Reading an antibody interface on a bacterial monooxygenase

The binder covers a mostly helical surface of a bacterial antibiotic biosynthesis monooxygenase, along with an adjoining loop and strand. Hydrophobic and charged side chains share this patch. The binder is an antibody Fv, made of heavy and light variable domains.

Target sequence: MNTLSSPGEPFVVEYIRYRIPPERAEDFVAAYRAAAVPLRESAHCLGYELTRCVEEADRWILRIHWTSVADHLEKFRRSTHFRDFFSHIAPFVDQIDEMQHYDVALAG

Starting design: VH: QVQLQESGPGLVKPSETLSLTCTVSGFGRIPADWHWVRQAPGKGLEWLGVIDSLGSTYYNTPFTSRLTISVDTSKNQFSLKLSSVTAADTAVYYCARSTFFVIIHWGQGTLVTVSS VL: EIVLTQSPDFQSVTPKEKVTITCRASQSLGVLFHWYQQKPDQSPKLLIKHVNKLESGIPSRFSGSGSGTDFTLTINSLEAEDAATYYCQQSLGSLWTFGQGTKLEIK

Backbone model:
Amino acid sequence: MNTLSSPGEPFVVEYIRYRIPPERAEDFVAAYRAAAVPLRESAHCLGYELTRCVEEADRWILRIHWTSVADHLEKFRRSTHFRDFFSHIAPFVDQIDEMQHYDVALAG
Amino acid sequence: QVQLQESGPGLVKPSETLSLTCTVSGFGRIPADWHWVRQAPGKGLEWLGVIDSLGSTYYNTPFTSRLTISVDTSKNQFSLKLSSVTAADTAVYYCARSTFFVIIHWGQGTLVTVSS
Amino acid sequence: EIVLTQSPDFQSVTPKEKVTITCRASQSLGVLFHWYQQKPDQSPKLLIKHVNKLESGIPSRFSGSGSGTDFTLTINSLEAEDAATYYCQQSLGSLWTFGQGTKLEIK
């Protein structure tokens, strides 16, 4: 198996930034634990990471590596995996501050 | 705050093409899809179609041969063209913005009358 | 095509009463189901998204419930300003549809 692609190939990073009240944090992590199942099952998701800001405890980032923006938006979003995924996170979508795709310019 | 405003002629002759533009302001950092919905006088809401953030379009079945939805990102506009109109196409036309699979912002609506 | 059928089509109601509007879908929708309010000569306004999540700025007398194919909008003490037409809407597939509408009038 070759290494991952050179810069500008073949994945994008989606950042979803949340502001979650501390009293909902446990429920939020539980929701993403369940939502991670359909992410792991999707051929279009190469990985994910949910992190909590050290400096501001109510801020969170979900990073998702997608094979492409089109695979995310046209294939995953139209799949049964997405319906399962979305059913778990729907209660938290009002807490999203940003949700966008980024090309990797540099990685270490 | 996102705002949408429809513009275009209020009167169109039968057999001609109805053409509307929706101007969008107040952008967010959450990708959205762009819809056209219409409402004939005294009738319910009828979803016409959508263009997504990648430019893919999906049209309601009765309109697949007559409807075109397009986007001009340089002008923050998306447009509707409905060809071969008849009196049955007389309606208030709304442009709309969806996120998370629900329409959250609606334009004011513009009445288009099809009359000879 | 996913068909949404609302009941009733029309209801004349008295202020402070509880009002229930139902919507039945031709197939299961999950959370991809929503309610809109349209007052005369106005654009539709989102009331409830994803079955039961009240949109910001909507009074708490409105609530939504249901699952699968059967969904309900409840107004728990109707106010005169609630006279409007109510539409359910599904977003499960690439083709979205609205119910036929339920018109509420004040007696």

All structures and binding outcomes here are computed, and none has been tested by experiment. Numbering runs sequentially along each chain rather than following an antibody scheme. Binder residues are marked heavy or light, and all others belong to the target. Each variant is built from and compared with the reference, the best design so far, which is initially the starting design.

1. Problem: Does mutating heavy Arg29 to Gly leave binding intact? Solution: No, predicted binding is severely impaired. This CDR-H1 arginine only grazes the target strand from Asp97 to Gln100, yet the variant cannot be placed reliably on the target. Such light contact does not explain the loss; glycine may make the loop too flexible.

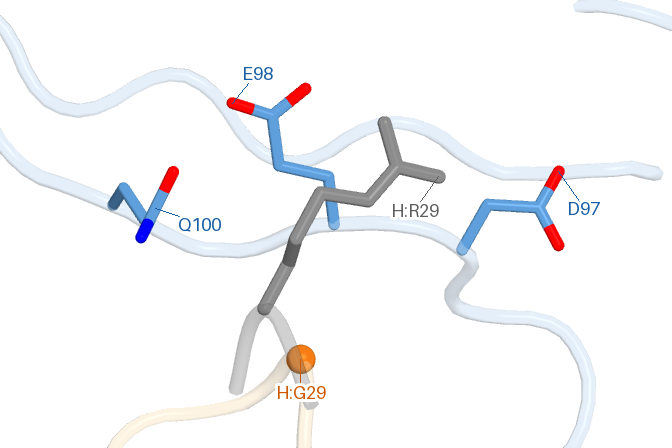
Heavy Arg29 to Gly is overlaid on the reference pose near target Asp97, Glu98 and Gln100, with the old side chain gray, the new one orange and target residues blue. Here and below, any dashes link polar atoms that lie close in one sampled model; the description keeps to bonds found in a majority of the models.

2. Problem: Does heavy Pro31 to Val make the antibody bind better? Solution: No, it is predicted to bind far worse. The CDR-H1 proline rests against target Met99, and with valine no dependable complex emerges. Valine is also hydrophobic, so the missing ingredient may be the proline ring and its restraint on the backbone.

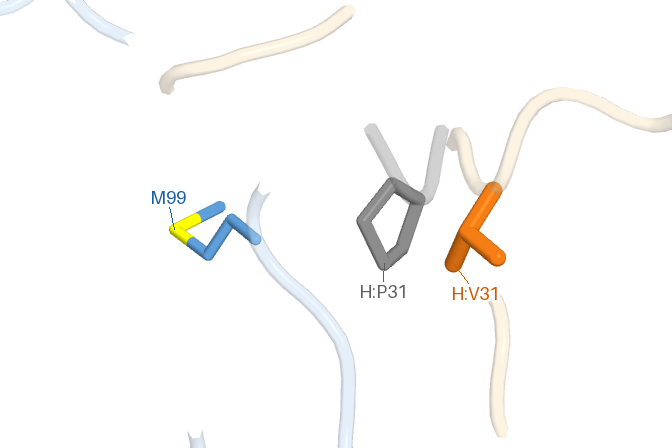
Heavy Pro31 to Val is overlaid on the reference pose beside target Met99.

3. Problem: True or false: heavy Arg29 to Lys with heavy Phe100 to Pro strengthens binding. Solution: False; modeled binding gets much weaker. Heavy Phe100 in CDR-H3 lies against target Phe86, Val93, Ile96 and Met99, whereas the variant's placement is uncertain. Lysine preserves the positive charge, but proline removes an aromatic ring and constrains the loop. That makes proline the likelier cause, although the pair does not isolate it.

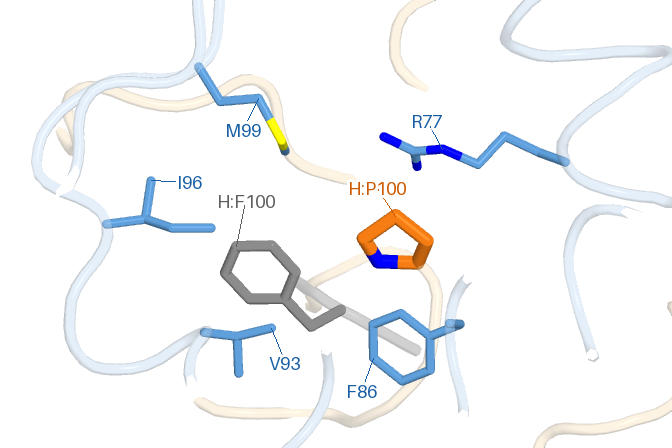
Heavy Phe100 to Pro is overlaid on the reference pose among target Arg77, Phe86, Val93, Ile96 and Met99.

4. Problem: What happens to binding with heavy Arg29 to Tyr and heavy Pro31 to Leu? Solution: It is predicted to weaken sharply. CDR-H1 gives up both a charge near the target's acidic strand and the proline touching Met99, and no convincing bound arrangement remains. Either mutation could be responsible.

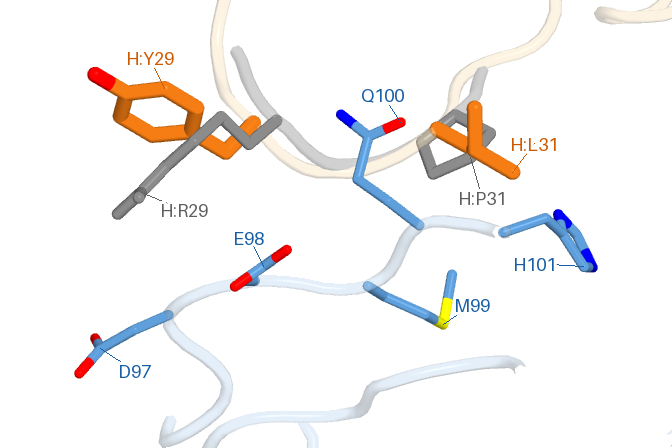
Heavy Arg29 to Tyr and heavy Pro31 to Leu appear with target Asp97, Glu98, Met99, Gln100 and His101.

5. Problem: Is light Val31 to Lys harmful or helpful? Solution: Very harmful, according to the prediction. This CDR-L1 valine sits against target Phe86 and Ser87. The variant yields no trustworthy complex to inspect, but a long, charged side chain plausibly fits poorly where a compact hydrophobic one meets an aromatic ring.

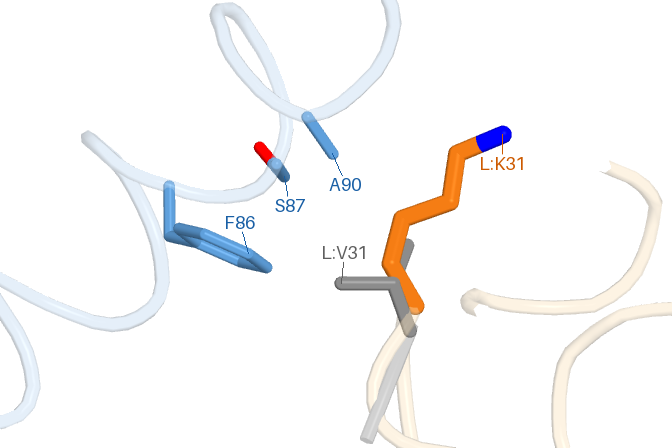
Light Val31 to Lys appears with target Phe86, Ser87 and Ala90.

6. Problem: If the reference acquires heavy Leu54 to Ile and heavy Phe101 to Tyr, which way does binding move? Solution: Upward, by a large predicted margin. In CDR-H2, isoleucine keeps leucine's contacts with target Val69 and Leu73 but drops Ala70 and Glu74. In CDR-H3, tyrosine retains Arg77 and Phe82 and adds Phe86, which heavy Phe100 releases. Light Leu32 now reaches Phe82, and the backbones of light Ser91 and light Leu92 hydrogen-bond to Arg77. Both chains seem to seat better, though neither mutation can take sole credit. This variant becomes the reference.

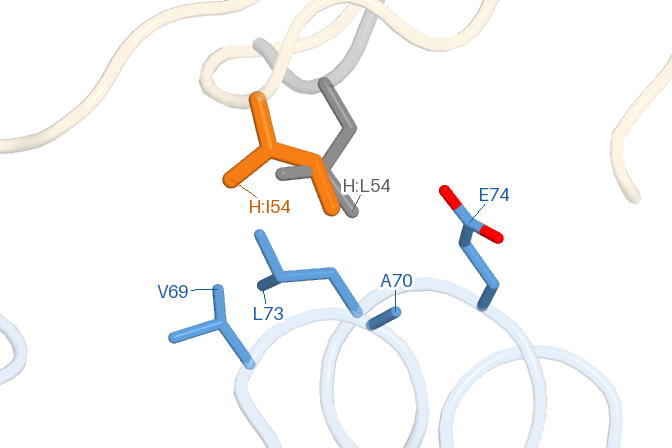
Heavy Leu54 to Ile appears with target Val69, Ala70, Leu73 and Glu74.

7. Problem: Does heavy Gly28 to Ser with heavy Ile54 to Leu leave binding intact? Solution: No, computed binding falls steeply. Heavy position 28 in CDR-H1 makes no steady target contact either way, while leucine regains Ala70 and Glu74. Heavy Tyr101 adds a hydrogen bond to Arg77, but light Ser91 loses its own, light Leu32 leaves Phe82, and heavy Arg29 loses the salt bridge it makes to Glu98 in the reference. Light Glu55 also approaches Asp94, a like charge. Either mutation might cause this shift.

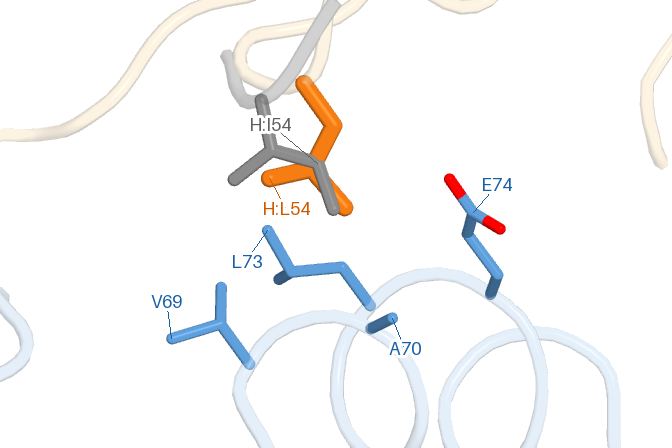
Heavy Ile54 to Leu appears with target Val69, Ala70, Leu73 and Glu74.

8. Problem: Do heavy Tyr101 to Gln and light Val31 to Ile make the antibody bind better? Solution: No, it is expected to bind worse. Glutamine keeps Arg77 and Phe82, hydrogen-bonding to the former, but loses Phe86. Isoleucine adds Ala90, and heavy Asp33 gains a salt bridge to Arg77. However, both light-chain backbone bonds to Arg77 disappear, and the new contacts apparently fail to compensate. The two mutations' effects cannot be separated.

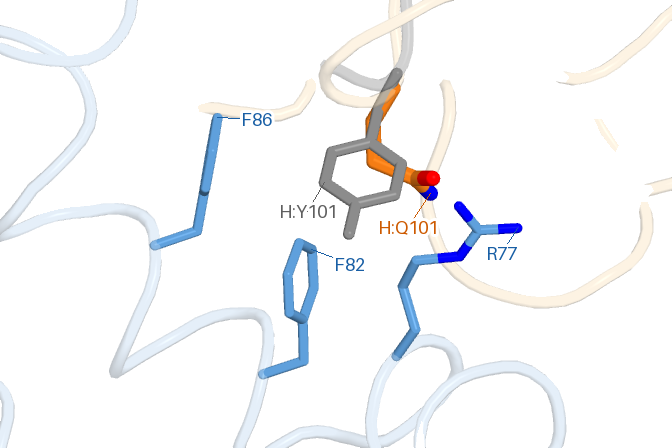
Heavy Tyr101 to Gln appears with target Arg77, Phe82 and Phe86.

9. Problem: True or false: heavy Arg29 to Leu strengthens binding. Solution: False; predicted binding gets weaker. Leucine still touches target Glu98 and makes a backbone hydrogen bond with Met99, but it cannot form arginine's salt bridge to Glu98. Charge therefore seems useful beside this acidic strand.

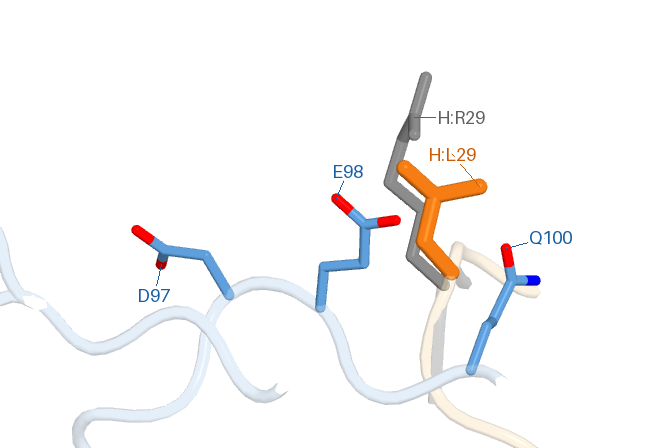
Heavy Arg29 to Leu appears with target Asp97, Glu98 and Gln100.

10. Problem: What happens to binding if we go with light Leu32 to Val? Solution: It gets much weaker in the model. This CDR-L1 leucine spans target Phe82 and Phe86, whereas the shorter valine reaches only Phe86. Light Leu92 also loses its backbone bond to Arg77. Both side chains are hydrophobic, so reach probably makes the difference.

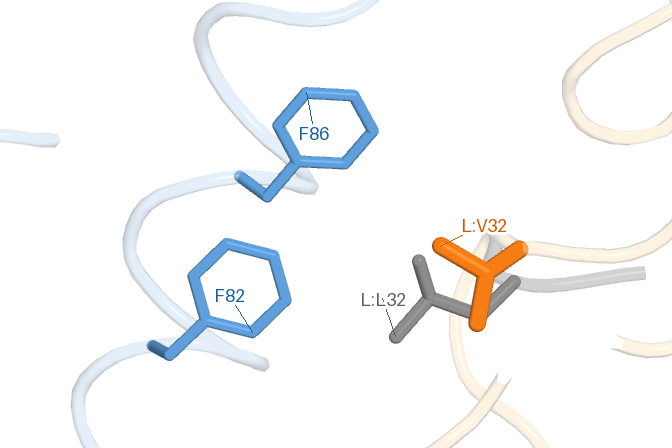
Light Leu32 to Val appears with target Phe82 and Phe86.

11. Problem: Is light Leu92 to His harmful or helpful? Solution: Harmful, the prediction suggests. This CDR-L3 leucine leans on target Arg83 while its backbone bonds to Arg77. Histidine instead hydrogen-bonds to Arg83 through both backbone and side chain. Light Ser91 loses Arg77, light Leu32 loses Phe82 and heavy Tyr101 loses Phe86, so the new bonds seem to come at the expense of the surrounding fit.

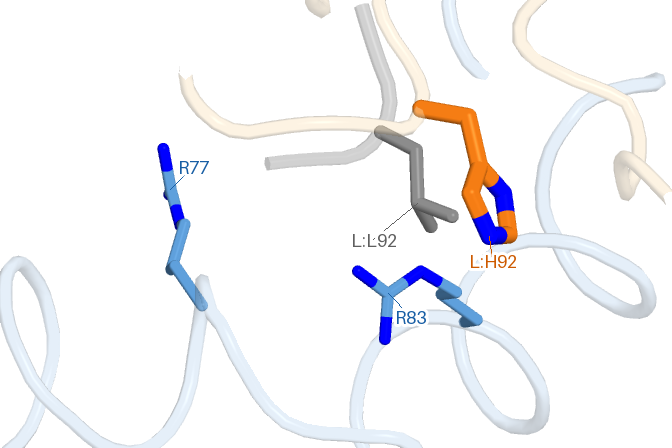
Light Leu92 to His appears with target Arg77 and Arg83.

12. Problem: Suppose the reference acquires heavy Ser53 to Gly: which way does binding move? Solution: Downward, as modeled. The CDR-H2 serine only brushes target Leu73, and glycine makes no lasting contact. Next door, heavy Ile54 trades Val69 for Glu74, while light Leu32 loses Phe82 and light Ser91 loses Arg77. Serine may help hold the loop in a shape that positions other residues.

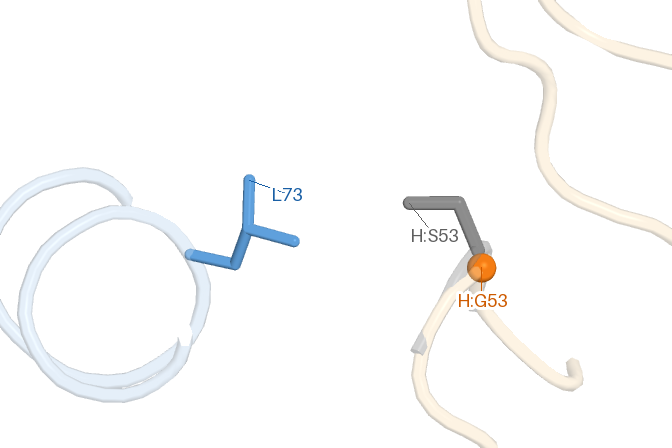
Heavy Ser53 to Gly appears with target Leu73.

13. Problem: Does heavy Ser56 to Lys leave binding intact? Solution: Yes, and predicted binding improves. The CDR-H2 serine hydrogen-bonds to target Glu74, whereas lysine lies against that residue. No salt bridge is seen, but a positive charge may ease the repulsion between Glu74 and nearby heavy Asp52. This variant becomes the reference.

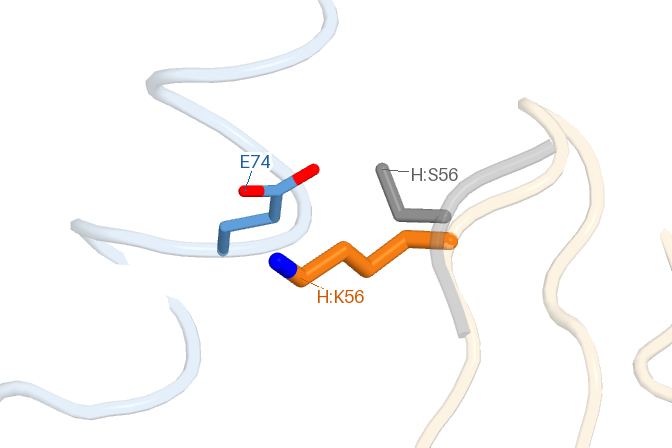
Heavy Ser56 to Lys appears with target Glu74.

14. Problem: Do heavy Ala32 to Gly and heavy Phe100 to Pro make the antibody bind better? Solution: No, computed binding is far worse. The CDR-H1 alanine has no steady target contact, but the phenylalanine covers Val93, Ile96 and Met99. As in variant 3, no reliable complex emerges. Suspicion falls on the shared proline, although it is never tested alone.

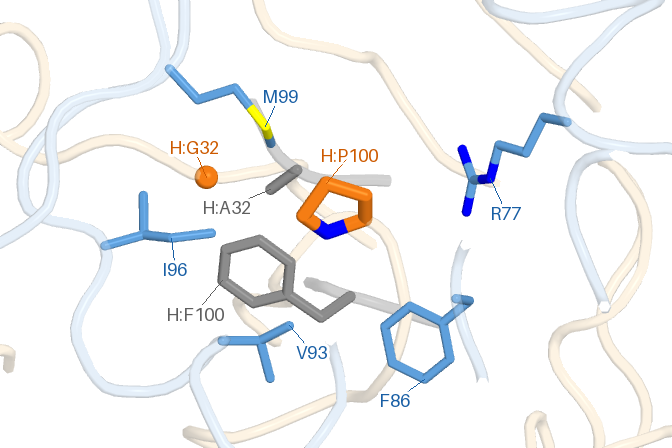
Heavy Phe100 to Pro and heavy Ala32 to Gly are overlaid on the reference pose with target Arg77, Phe86, Val93, Ile96 and Met99.

15. Problem: True or false: light Leu92 to Phe strengthens binding. Solution: False; binding is predicted to weaken greatly. Phenylalanine still touches target Arg83, but its backbone bond moves there from Arg77, as with histidine. Again light Ser91 loses Arg77 and light Leu32 loses Phe82, and light Ser28 also loses a backbone bond to Arg83. A ring here, polar or not, seems to displace the light-chain loops.

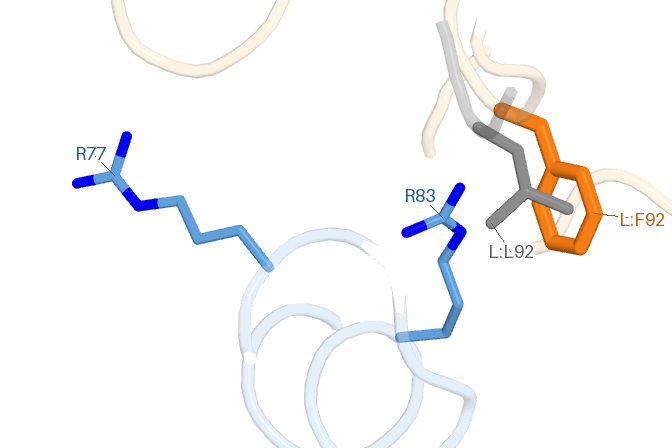
Light Leu92 to Phe appears with target Arg77 and Arg83.

The best design overall is variant 13, which carries heavy Leu54 to Ile, heavy Ser56 to Lys and heavy Phe101 to Tyr. It is predicted to bind far better than the starting design, and its interface is modeled with confidence.

Final design: VH: QVQLQESGPGLVKPSETLSLTCTVSGFGRIPADWHWVRQAPGKGLEWLGVIDSIGKTYYNTPFTSRLTISVDTSKNQFSLKLSSVTAADTAVYYCARSTFYVIIHWGQGTLVTVSS VL: EIVLTQSPDFQSVTPKEKVTITCRASQSLGVLFHWYQQKPDQSPKLLIKHVNKLESGIPSRFSGSGSGTDFTLTINSLEAEDAATYYCQQSLGSLWTFGQGTKLEIK

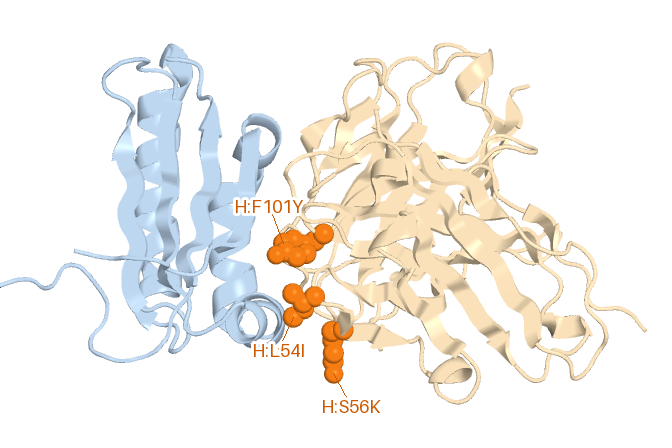
The whole final complex shows the target in pale blue and the binder in pale orange, with side chains that differ from the start as orange spheres.

Against this target, the predictions favor a closely fitted hydrophobic center. Aromatic heavy Phe100 covers Val93, Ile96 and Met99, with heavy Ile30 and heavy Pro31 also meeting Met99. Heavy Tyr101 and light Leu32 each span Phe82 and Phe86, compact light Val31 meets Phe86 and Ser87, and branched heavy Ile54 rests on Ala70 and Leu73. The gain from heavy Ile54 and heavy Tyr101 is seen only as a pair.

Around that center, the predictions favor positive side chains facing the target's acids: heavy Arg29 at Glu98 and heavy Lys56 at Glu74. Light Lys49 and light Lys53 also pair with Asp94, though neither is varied. Leucine is preferred at light position 92, where its backbone and that of light Ser91 can bond to Arg77.

The models argue against rings at light position 92, a shorter side chain at light position 32, lysine at light position 31, glycine at heavy positions 29 and 53, and the loss of heavy Pro31 or, probably, heavy Phe100. Contacts gained elsewhere are not predicted to pay off when the light chain gives up its hold on Arg77.